Designing a minibinder against Immunity protein 22

The target is Immunity protein 22 from Bacillales: MEREGYVSLWVGEFDSQEKLDDYLDIEFTEDGDALLSEFEKDFSIEYDDIDFREAVYFKQPPATFQETLKGFSYDDIITTRFTGQYAKDLPHIFNTVVLLYNFKYDGGSALAKGGANQLRYIGGVCYR

The starting minibinder is: GLTEQDRKNLRKAEEEYMRAARRVKSLRIMGLERLAENAEKFKKKTYANYMRLLEKYAKKAAQ

The two are predicted to dock like this:
Amino acid sequence: MEREGYVSLWVGEFDSQEKLDDYLDIEFTEDGDALLSEFEKDFSIEYDDIDFREAVYFKQPPATFQETLKGFSYDDIITTRFTGQYAKDLPHIFNTVVLLYNFKYDGGSALAKGGANQLRYIGGVCYR
Amino acid sequence: GLTEQDRKNLRKAEEEYMRAARRVKSLRIMGLERLAENAEKFKKKTYANYMRLLEKYAKKAAQ
């Protein structure tokens, strides 16, 4: 749901940048209607909530979680808060980070849905 | 001529572009330049969608 000043975090594994781009792609029908990406469909995210999405794919993931968040909006603040609250909840291996700002994911157990390319919801923090 | 559904589709596409444009402006006012760059990419998609429908319906109206 929309939540000003909150950011929700997903991490996962994708085979390539192109696979991540496909997963996040929003297309339009012949009549001009927007089609939600597979990401929004998998996590039941409404169209109005997708405006503040940032994502990165690492071919060679950095050594630390903190390094994966460098360069995202509010990175100093969110790196400290995510590390303090969720470091033990991170999967052992991931090469992809997706952040959705001004949105609080509240879908309960947020397991990645099947397939070769998957995201796992970790949690959220306030960024201001 | 255009049907009522055609006119609704065109208005909806215009509204989506205007919403995306306002979002980019808001993000830049807030100093969120990386988010604004990402929102700009989506705004361009909504503009292209709106322009595509304008052209489609201009041709239909001329028949």
């Amino acid at each position: 749901m929309e939540r000003e000043g909150y950011v929700s975090l997903w991490v996962g594994e994708f085979d390539s940048q192109e696979k991540l781009d496909d997963y996040l792609d929003i297309e339009f029908t012949e009549d001009g209607d927007a089609l939600l990406s597979e990401f929004e469909k998998d996590f039941s995210i409404e169209y109005d909530d997708i405006d503040f999405r940032e994502a990165v794919y690492f071919k060679q993931p950095p050594a630390t979680f903190q390094e994966t968040l460098k360069g995202f909006s509010y990175d100093d603040i969110i790196t400290t808060r995510f590390t303090g609250q969720y470091a033990k909840d991170l999967p052992h291996i991931f090469n992809t980070v997706v952040l959705l700002y001004n949105f609080k994911y509240d879908g309960g157990s947020a397991l990645a849905k099947g397939g070769a390319n998957q995201l796992r919801y970790i949690g959220g923090v306030c960024y201001r | 001529g255009l049907t009522e559904q055609d006119r609704k589709n065109l208005r909806k596409a215009e509204e989506e572009y205007m919403r995306a444009a306002r979002r980019v402006k808001s993000l830049r006012i807030m100093g969120l330049e990386r988010l604004a760059e990402n929102a700009e990419k989506f705004k361009k998609k909504t503009y292209a969608n709106y322009m595509r429908l304008l052209e489609k319906y201009a041709k239909k109206a001329a028949q």

All structures and outcomes here are computed predictions, not measurements.

1. What do the binder mutations Arg23Leu, Glu33Lys, Arg34Tyr and Phe42Ile do to predicted binding? Arg23 meets target Asp51 and Phe52, Glu33 has no steady partner, Arg34 meets target Glu54, Gly71 and Phe72, and Phe42 rests against target Ile26, Phe28 and Tyr47. Predicted binding improves, making this variant the current lead. Leu23 and Tyr34 keep their predecessors' neighbours without the polar bonds, Lys33 stays free, and Ile42 touches target Ile50. Binder Asn38 gains hydrogen bonds to the target backbone at Ile50 and Asp51. A smaller residue 42 may let the second helix settle closer, though no mutation can be credited individually.

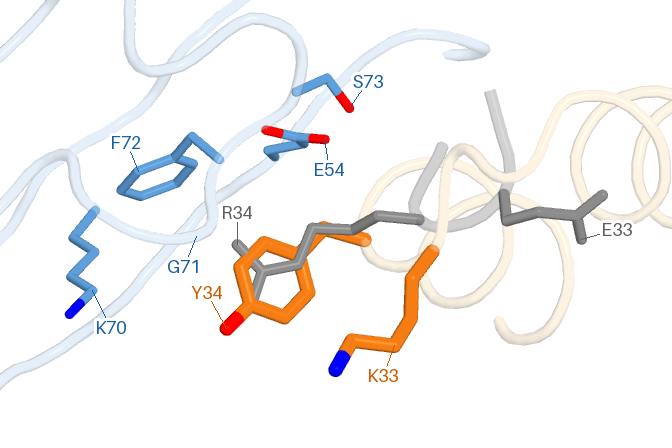
Arg34Tyr and Glu33Lys near target Glu54, Gly71 and Phe72, with old side chains gray, new ones orange and target residues blue. The close-ups each come from a single predicted structure, whose polar contacts are dashed; some don't hold up in repeat predictions, and the text doesn't count them.

2. Is a variant with Asn9Arg and Tyr34Arg predicted to bind better or worse than the current lead? Asn9, on the first helix, grazes target Asp31, while Tyr34 lies against target Glu54, Gly71 and Phe72. Neither: predicted binding is about the same, and the mutations are not kept. Arg9 forms salt bridges with target Asp31 and Asp33, but binder Lys12 loses its bridge to the latter, and Arg34 retains only target Glu54. Gains and losses may cancel.

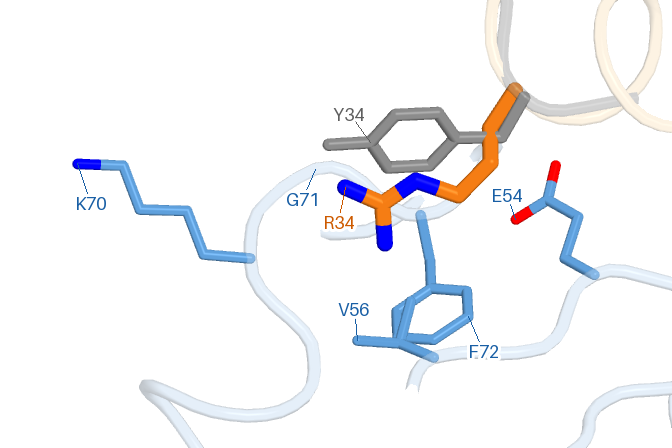
Tyr34Arg beside target Glu54, Val56, Gly71 and Phe72.

3. Does Leu53Phe damage modelled binding? Leu53, late in the second helix, sits against target loop residues Asp31 and Gly32. It does, and the predicted loss is large. Phe53 touches the same pair, but binder Asn49 loses its hydrogen bond to target Gly32, and binder Leu23 parts from target Phe52. The ring is probably too bulky to fit without displacing the binder.

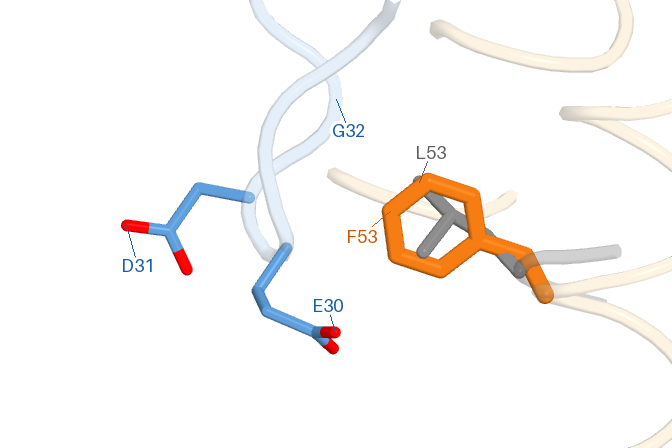
Leu53Phe beside target Glu30, Asp31 and Gly32.

4. What is the effect of Gln5Glu, Asn9Arg, Leu23Arg and Tyr34Arg? Gln5 has no lasting contact, Asn9 skims target Asp31, Leu23 touches target Asp51 and Phe52, and Tyr34 covers target Glu54, Gly71 and Phe72. The effect is unfavourable: predicted binding suffers. Arg9 and Arg23 form salt bridges with target Asp31 and Asp51 respectively, and Arg34 adds target Val56, so the contacts offer no clear explanation. Comparison with trial 2 points to Gln5Glu or Leu23Arg, the latter being likelier because it lies in the interface.

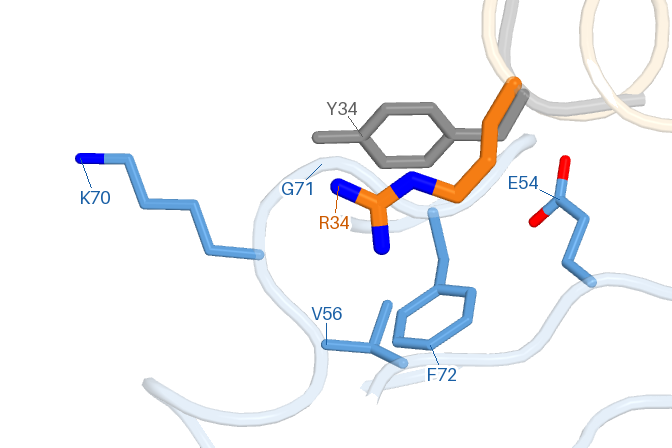
Tyr34Arg among target Glu54, Val56, Lys70, Gly71 and Phe72.

5. Would Asn49Thr with Leu53Ile strengthen or weaken computed binding? Asn49 leans on target Phe28 and hydrogen-bonds to the backbone of target Gly32, while Leu53 contacts target Asp31 and Gly32. The variant is predicted to bind far worse. Thr49 keeps only target Phe28, and Ile53 moves to target Glu30. Both new side chains branch close to the backbone, which may suit neither their helix nor the fit against this loop.

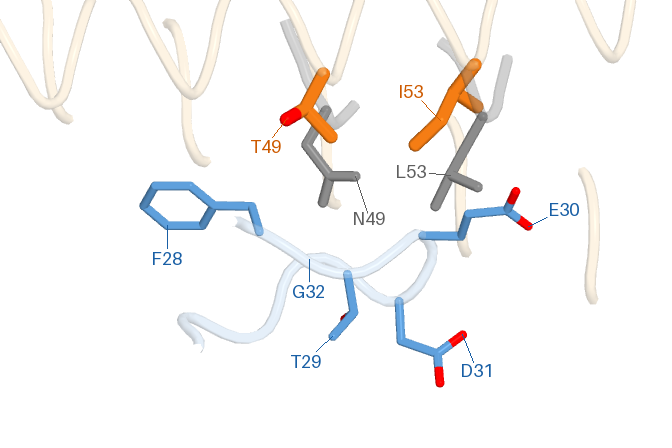
Asn49Thr and Leu53Ile along target Phe28 through Gly32.

6. Is modelled binding harmed by Asn9Lys with Asn49Phe? Asn9 only brushes target Asp31, whereas Asn49 engages target Phe28 and Gly32. Yes, predicted binding suffers severely, and the binder cannot be placed reliably. Since position 9 accepted a positive charge in trial 2, suspicion falls on Phe49, whose bulky side chain cannot make asparagine's hydrogen bond.

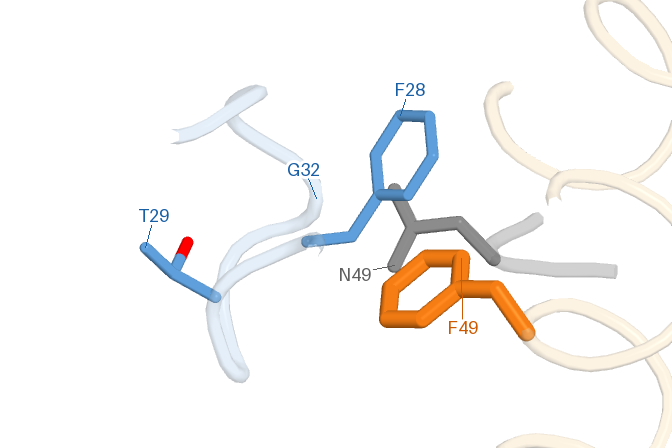
Asn49Phe near target Phe28, Thr29 and Gly32.

7. How does predicted binding respond to Leu32Ser with Asn49Ser? Leu32, in the loop between the binder's helices, touches target Tyr74, and Asn49 holds target Phe28 and Gly32. Computed binding weakens. Ser32 hydrogen-bonds to target Glu54 and Ser73, but binder Leu35 loses its backbone bond to that glutamate. Ser49 keeps target Phe28 and loses Gly32, perhaps because serine is too short to reach it. Either mutation could contribute.

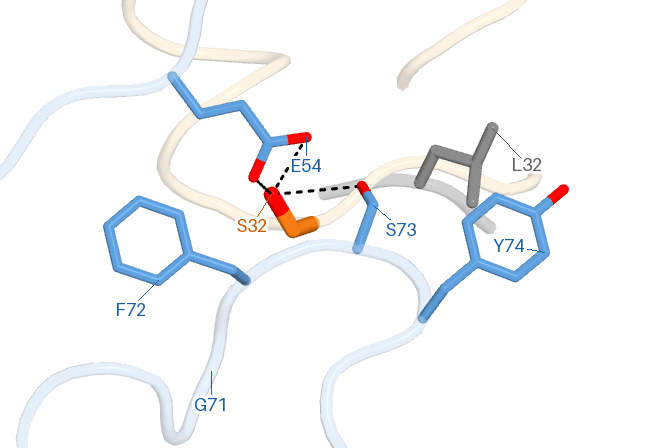
Leu32Ser beside target Glu54, Phe72, Ser73 and Tyr74.

8. Is a variant with Lys12Leu and Arg19Tyr predicted to bind more or less tightly? Both old residues form salt bridges from the first helix, Lys12 with target Asp33 and Arg19 with target Asp48 and Asp51. Less tightly, according to the prediction. Leu12 finds no regular partner, and Tyr19 scarcely reaches target Asp51. Neutral side chains apparently cannot replace the attraction of positive charges to these acidic loops.

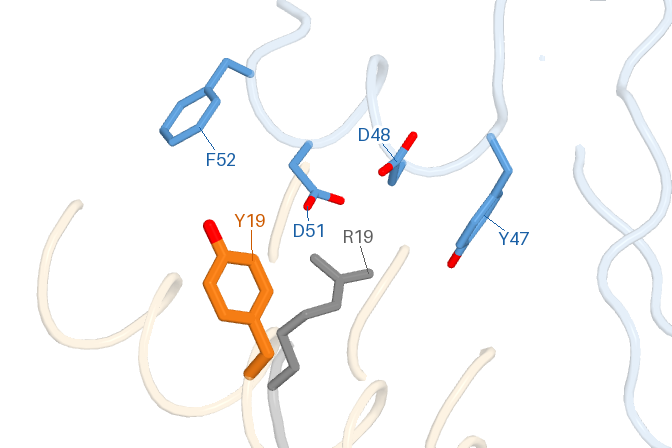
Arg19Tyr near target Tyr47, Asp48, Asp51 and Phe52.

9. Do Met30Glu and Leu32His impair modelled binding? Met30 makes no sustained contact, and Leu32 rests on target Tyr74. They do not: predicted binding improves, and both enter the current lead. His32 keeps target Tyr74 and adds a hydrogen bond to target Ser73, while Glu30 stays off the interface. Elsewhere, binder Lys41 pairs with target Asp21, and binder Leu35 loses its backbone bond to target Glu54. A ring that both packs and hydrogen-bonds plausibly suits this site, although Glu30 may also contribute.

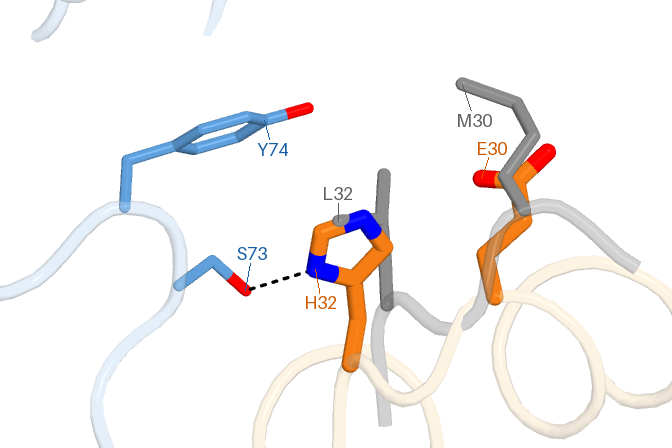
Leu32His and Met30Glu with target Ser73 and Tyr74.

10. What follows from combining Glu16Met, Tyr34Asp, Thr46Val and Leu53His? Glu16 grazes target Phe28 and Gly32, and Thr46 skims that same phenylalanine. Tyr34 covers target Glu54, Val56, Gly71 and Phe72, and Leu53 meets target Asp31 and Gly32. Predicted binding falls sharply, leaving no dependable arrangement to inspect. Asp34 might repel target Glu54, and His53 might fit poorly, as the ring in trial 3 seemed to, but these effects cannot be separated.

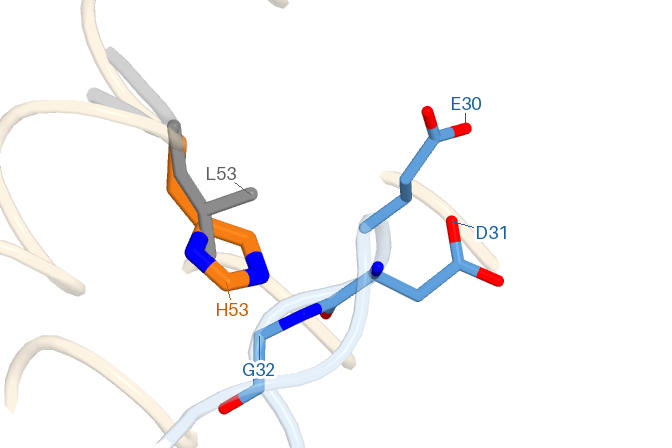
Leu53His near target Glu30, Asp31 and Gly32, with the variant superimposed on the earlier design's pose.

11. Would a variant with Asn38Tyr and Asn49Leu be expected to bind better or worse? Both asparagines hydrogen-bond to the target backbone, Asn38 at Ile50, Asp51 and Arg53, and Asn49 at Gly32. Far worse is the prediction, and the binder's position becomes uncertain. The small amides probably pin the second helix at separate points, a job for which tyrosine seems too large and leucine lacks a polar group.

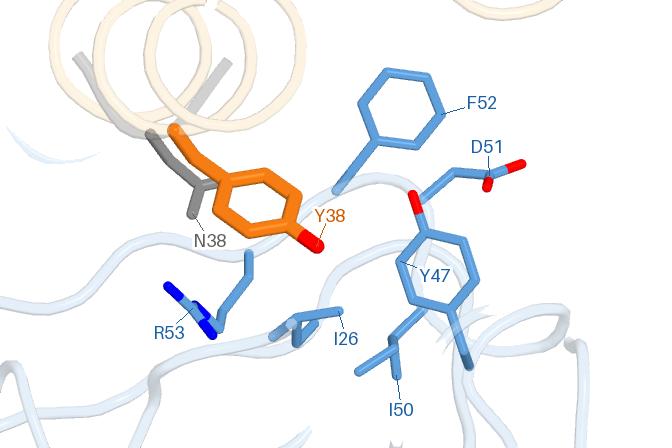
Asn38Tyr among target Ile50, Asp51, Phe52 and Arg53.

12. Does Asn9Arg on its own hurt computed binding? Asn9 still makes only glancing contact with target Asp31. It does not: predicted binding holds steady, and the current lead stays. Arg9 forms salt bridges with target Asp31 and Asp33. Their benefit may be offset by the cost of shedding water and immobilising a long side chain. Read alongside trial 2, this also suggests that tyrosine and arginine serve similarly at binder position 34.

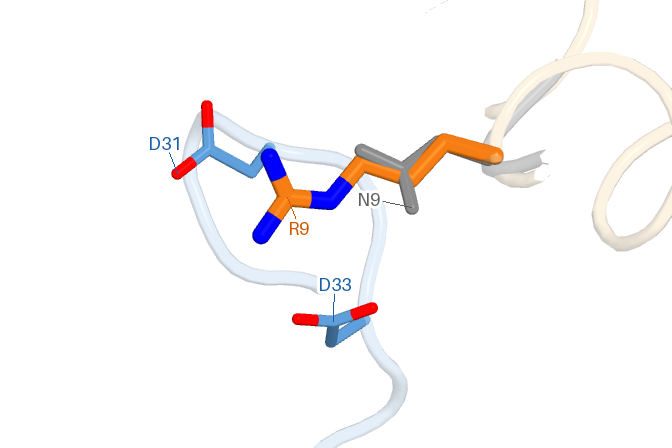
Asn9Arg beside target Asp31 and Asp33.

13. How does Leu27Phe affect modelled binding? Leu27, near the end of the first helix, has no consistent target contact in the current lead. The predicted effect is favourable, and the mutation is carried forward. Phe27 reaches target Phe52, binder Lys33 now touches target Gly71, and binder Leu35 regains its backbone bond to target Glu54, although binder Asn38 loses its bond to target Asp51. The larger ring likely closes a hydrophobic gap that leucine leaves open.

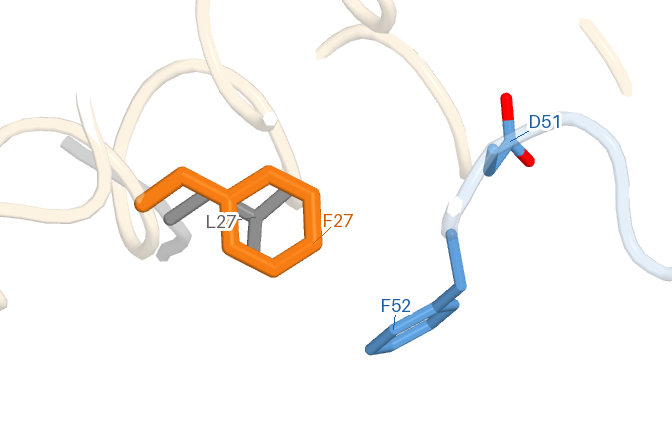
Leu27Phe beside target Asp51 and Phe52.

14. Would Glu16Asp, Asn38Arg, Asn49His and Arg52Ala tighten or loosen computed binding? Glu16 brushes target Phe28. The others hydrogen-bond to the target backbone: Asn38 at Ile50 and Arg53, Asn49 at Gly32, and Arg52 at Thr29 and Glu30. Binding is predicted to be much weaker, and no trustworthy placement emerges. Disturbing several backbone anchors at once is the probable cause.

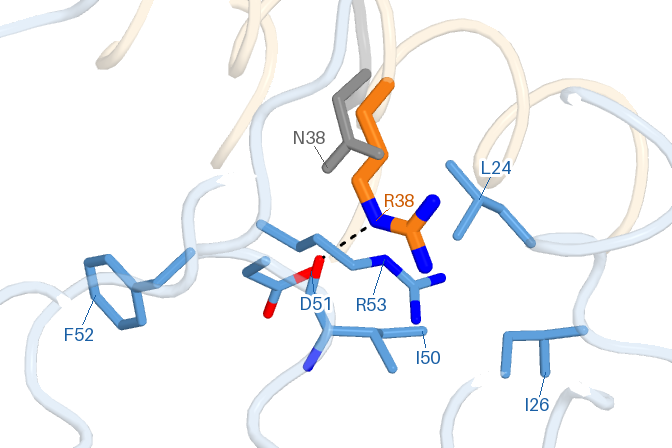
Asn38Arg among target Ile26, Ile50, Asp51 and Arg53.

15. Do Phe27Ile and His32Asn compromise modelled binding? Phe27 lies against target Phe52, and His32 engages target Ser73 and Tyr74. They do, with a large predicted loss. The binder shifts, Ile27 has no stable partner, and Asn32 bonds instead to the backbone of target Lys70. Binder Leu23 also leaves target Asp51 and Phe52. Together, the two rings may be what keeps this end of the binder seated.

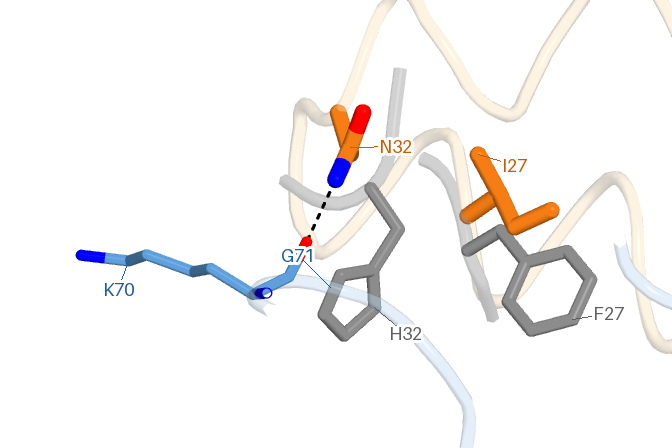
His32Asn and Phe27Ile with target Lys70 and Gly71, the earlier binder superimposed on the variant's pose.

16. What do Leu35Ile, Lys41Ala, Asn49His and Lys56Gly do together? Leu35 nestles among target Phe52, Arg53, Glu54 and Tyr101, and Asn49 holds target Phe28 and Gly32. Lys41 and Lys56 pair with target Asp21 and Asp31 respectively. Modelled binding suffers greatly. The binder adopts another pose, in which none of the new residues steadily meets the target. Losing packing and polar contacts all along the second helix probably dislodges it.

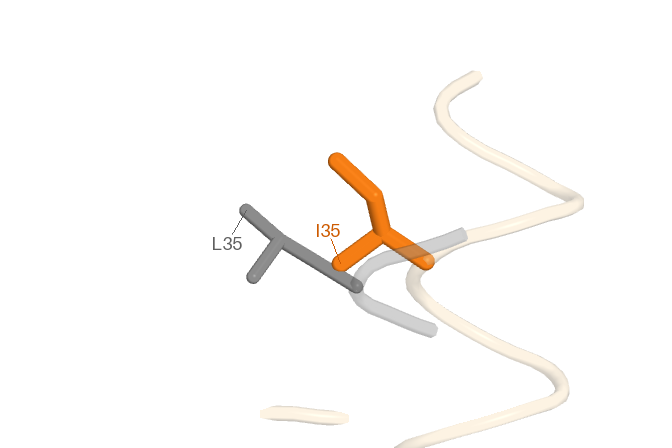
Leu35Ile, with the earlier binder superimposed on the variant's pose and no target residue near enough to draw.

17. Is a variant with Asn9His and Lys56Tyr predicted to bind better or worse than the current lead? Asn9 grazes target Asp31, while Lys56 forms a salt bridge with it and bonds to the backbone of target Glu30. Neither: the prediction is about level, so the pair is not adopted. His9 rests on target Asp31, and Tyr56 makes no lasting contact. The bonds from Lys56 seem dispensable, unless His9 compensates for them.

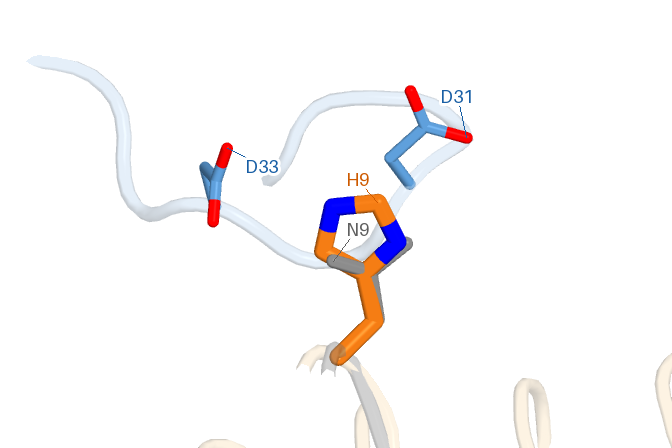
Asn9His beside target Asp31 and Asp33.

18. Is computed binding damaged by Leu23Met, Phe27Tyr, Asn49His and Arg52Leu? Leu23 and Phe27 share target Phe52, Asn49 holds target Phe28 and Gly32, and Arg52 bonds to target Thr29 and Glu30. Yes, predicted binding drops steeply. Met23 and Tyr27 contact target Asp51 but leave Phe52, His49 bonds to target Thr29 instead of Gly32, and Leu52 disengages. Binder Leu53 also loses its contacts. The new hydrogen bonds apparently cannot repay the packing lost at both ends of the interface.

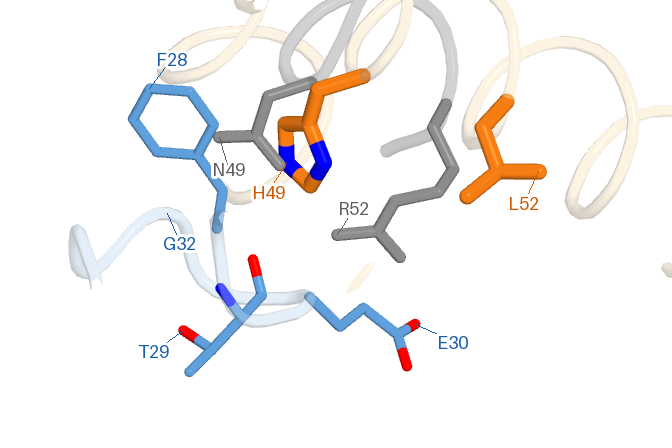
Asn49His and Arg52Leu near target Phe28, Thr29, Glu30 and Gly32.

19. What is the effect of Asn38Tyr with Lys45Tyr? Asn38 hydrogen-bonds to target Ile50 and Arg53, and Lys45 forms a salt bridge with target Asp25. The predicted effect on binding is strongly unfavourable. The binder sits differently, with neither tyrosine making regular contact. Crowding at position 38 would also fit trials 11 and 14, though the lost charge may matter too.

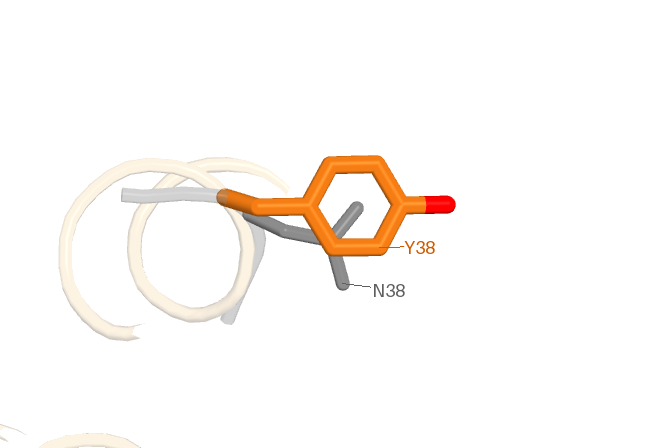
Asn38Tyr, with the earlier binder overlaid on the variant's pose and no target residue within drawing range.

The best design overall comes from trial 13 and is predicted to bind far better than the start. It carries Arg23Leu, Leu27Phe, Met30Glu, Leu32His, Glu33Lys, Arg34Tyr and Phe42Ile.

Its sequence is: GLTEQDRKNLRKAEEEYMRAARLVKSFRIEGHKYLAENAEKIKKKTYANYMRLLEKYAKKAAQ

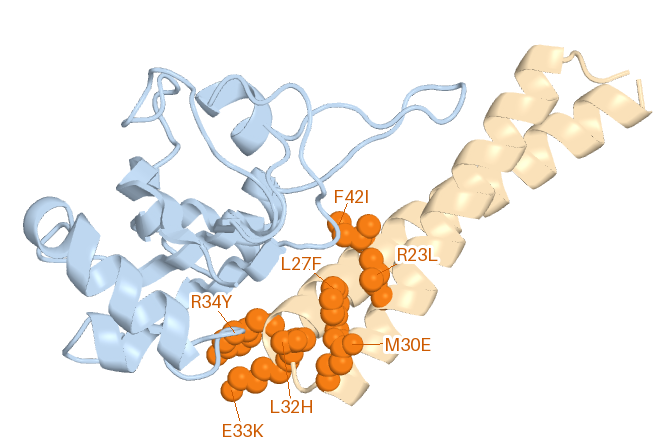
The final complex, with the target pale blue, the binder pale orange and side chains that differ from the start as orange spheres.

What, then, does this target want from a binder? The predictions favour a second helix that grips the target backbone through Asn38 and Asn49, supported by Arg52, with Leu35 and Ile42 providing packing. Every variant replacing either asparagine fares worse, although always alongside other mutations. The cleanest evidence supports leucine over phenylalanine at binder position 53, against target Asp31 and Gly32, and the reverse at position 27, where the ring joins Leu23 and Leu35 around target Phe52. The favoured design also offers His32 to target Ser73 and Tyr74, while binder position 34 accepts tyrosine or arginine.

The predictions also favour keeping binder Lys12, Arg19, Lys41 and Lys45 opposite the target's aspartates, though none is tested alone, and extra salt bridges from position 9 bring no gain. They argue against bulky residues at binder positions 38, 49 and 53, against shrinking positions 27 and 32 together, and against trading hydrophobic packing for new polar bonds.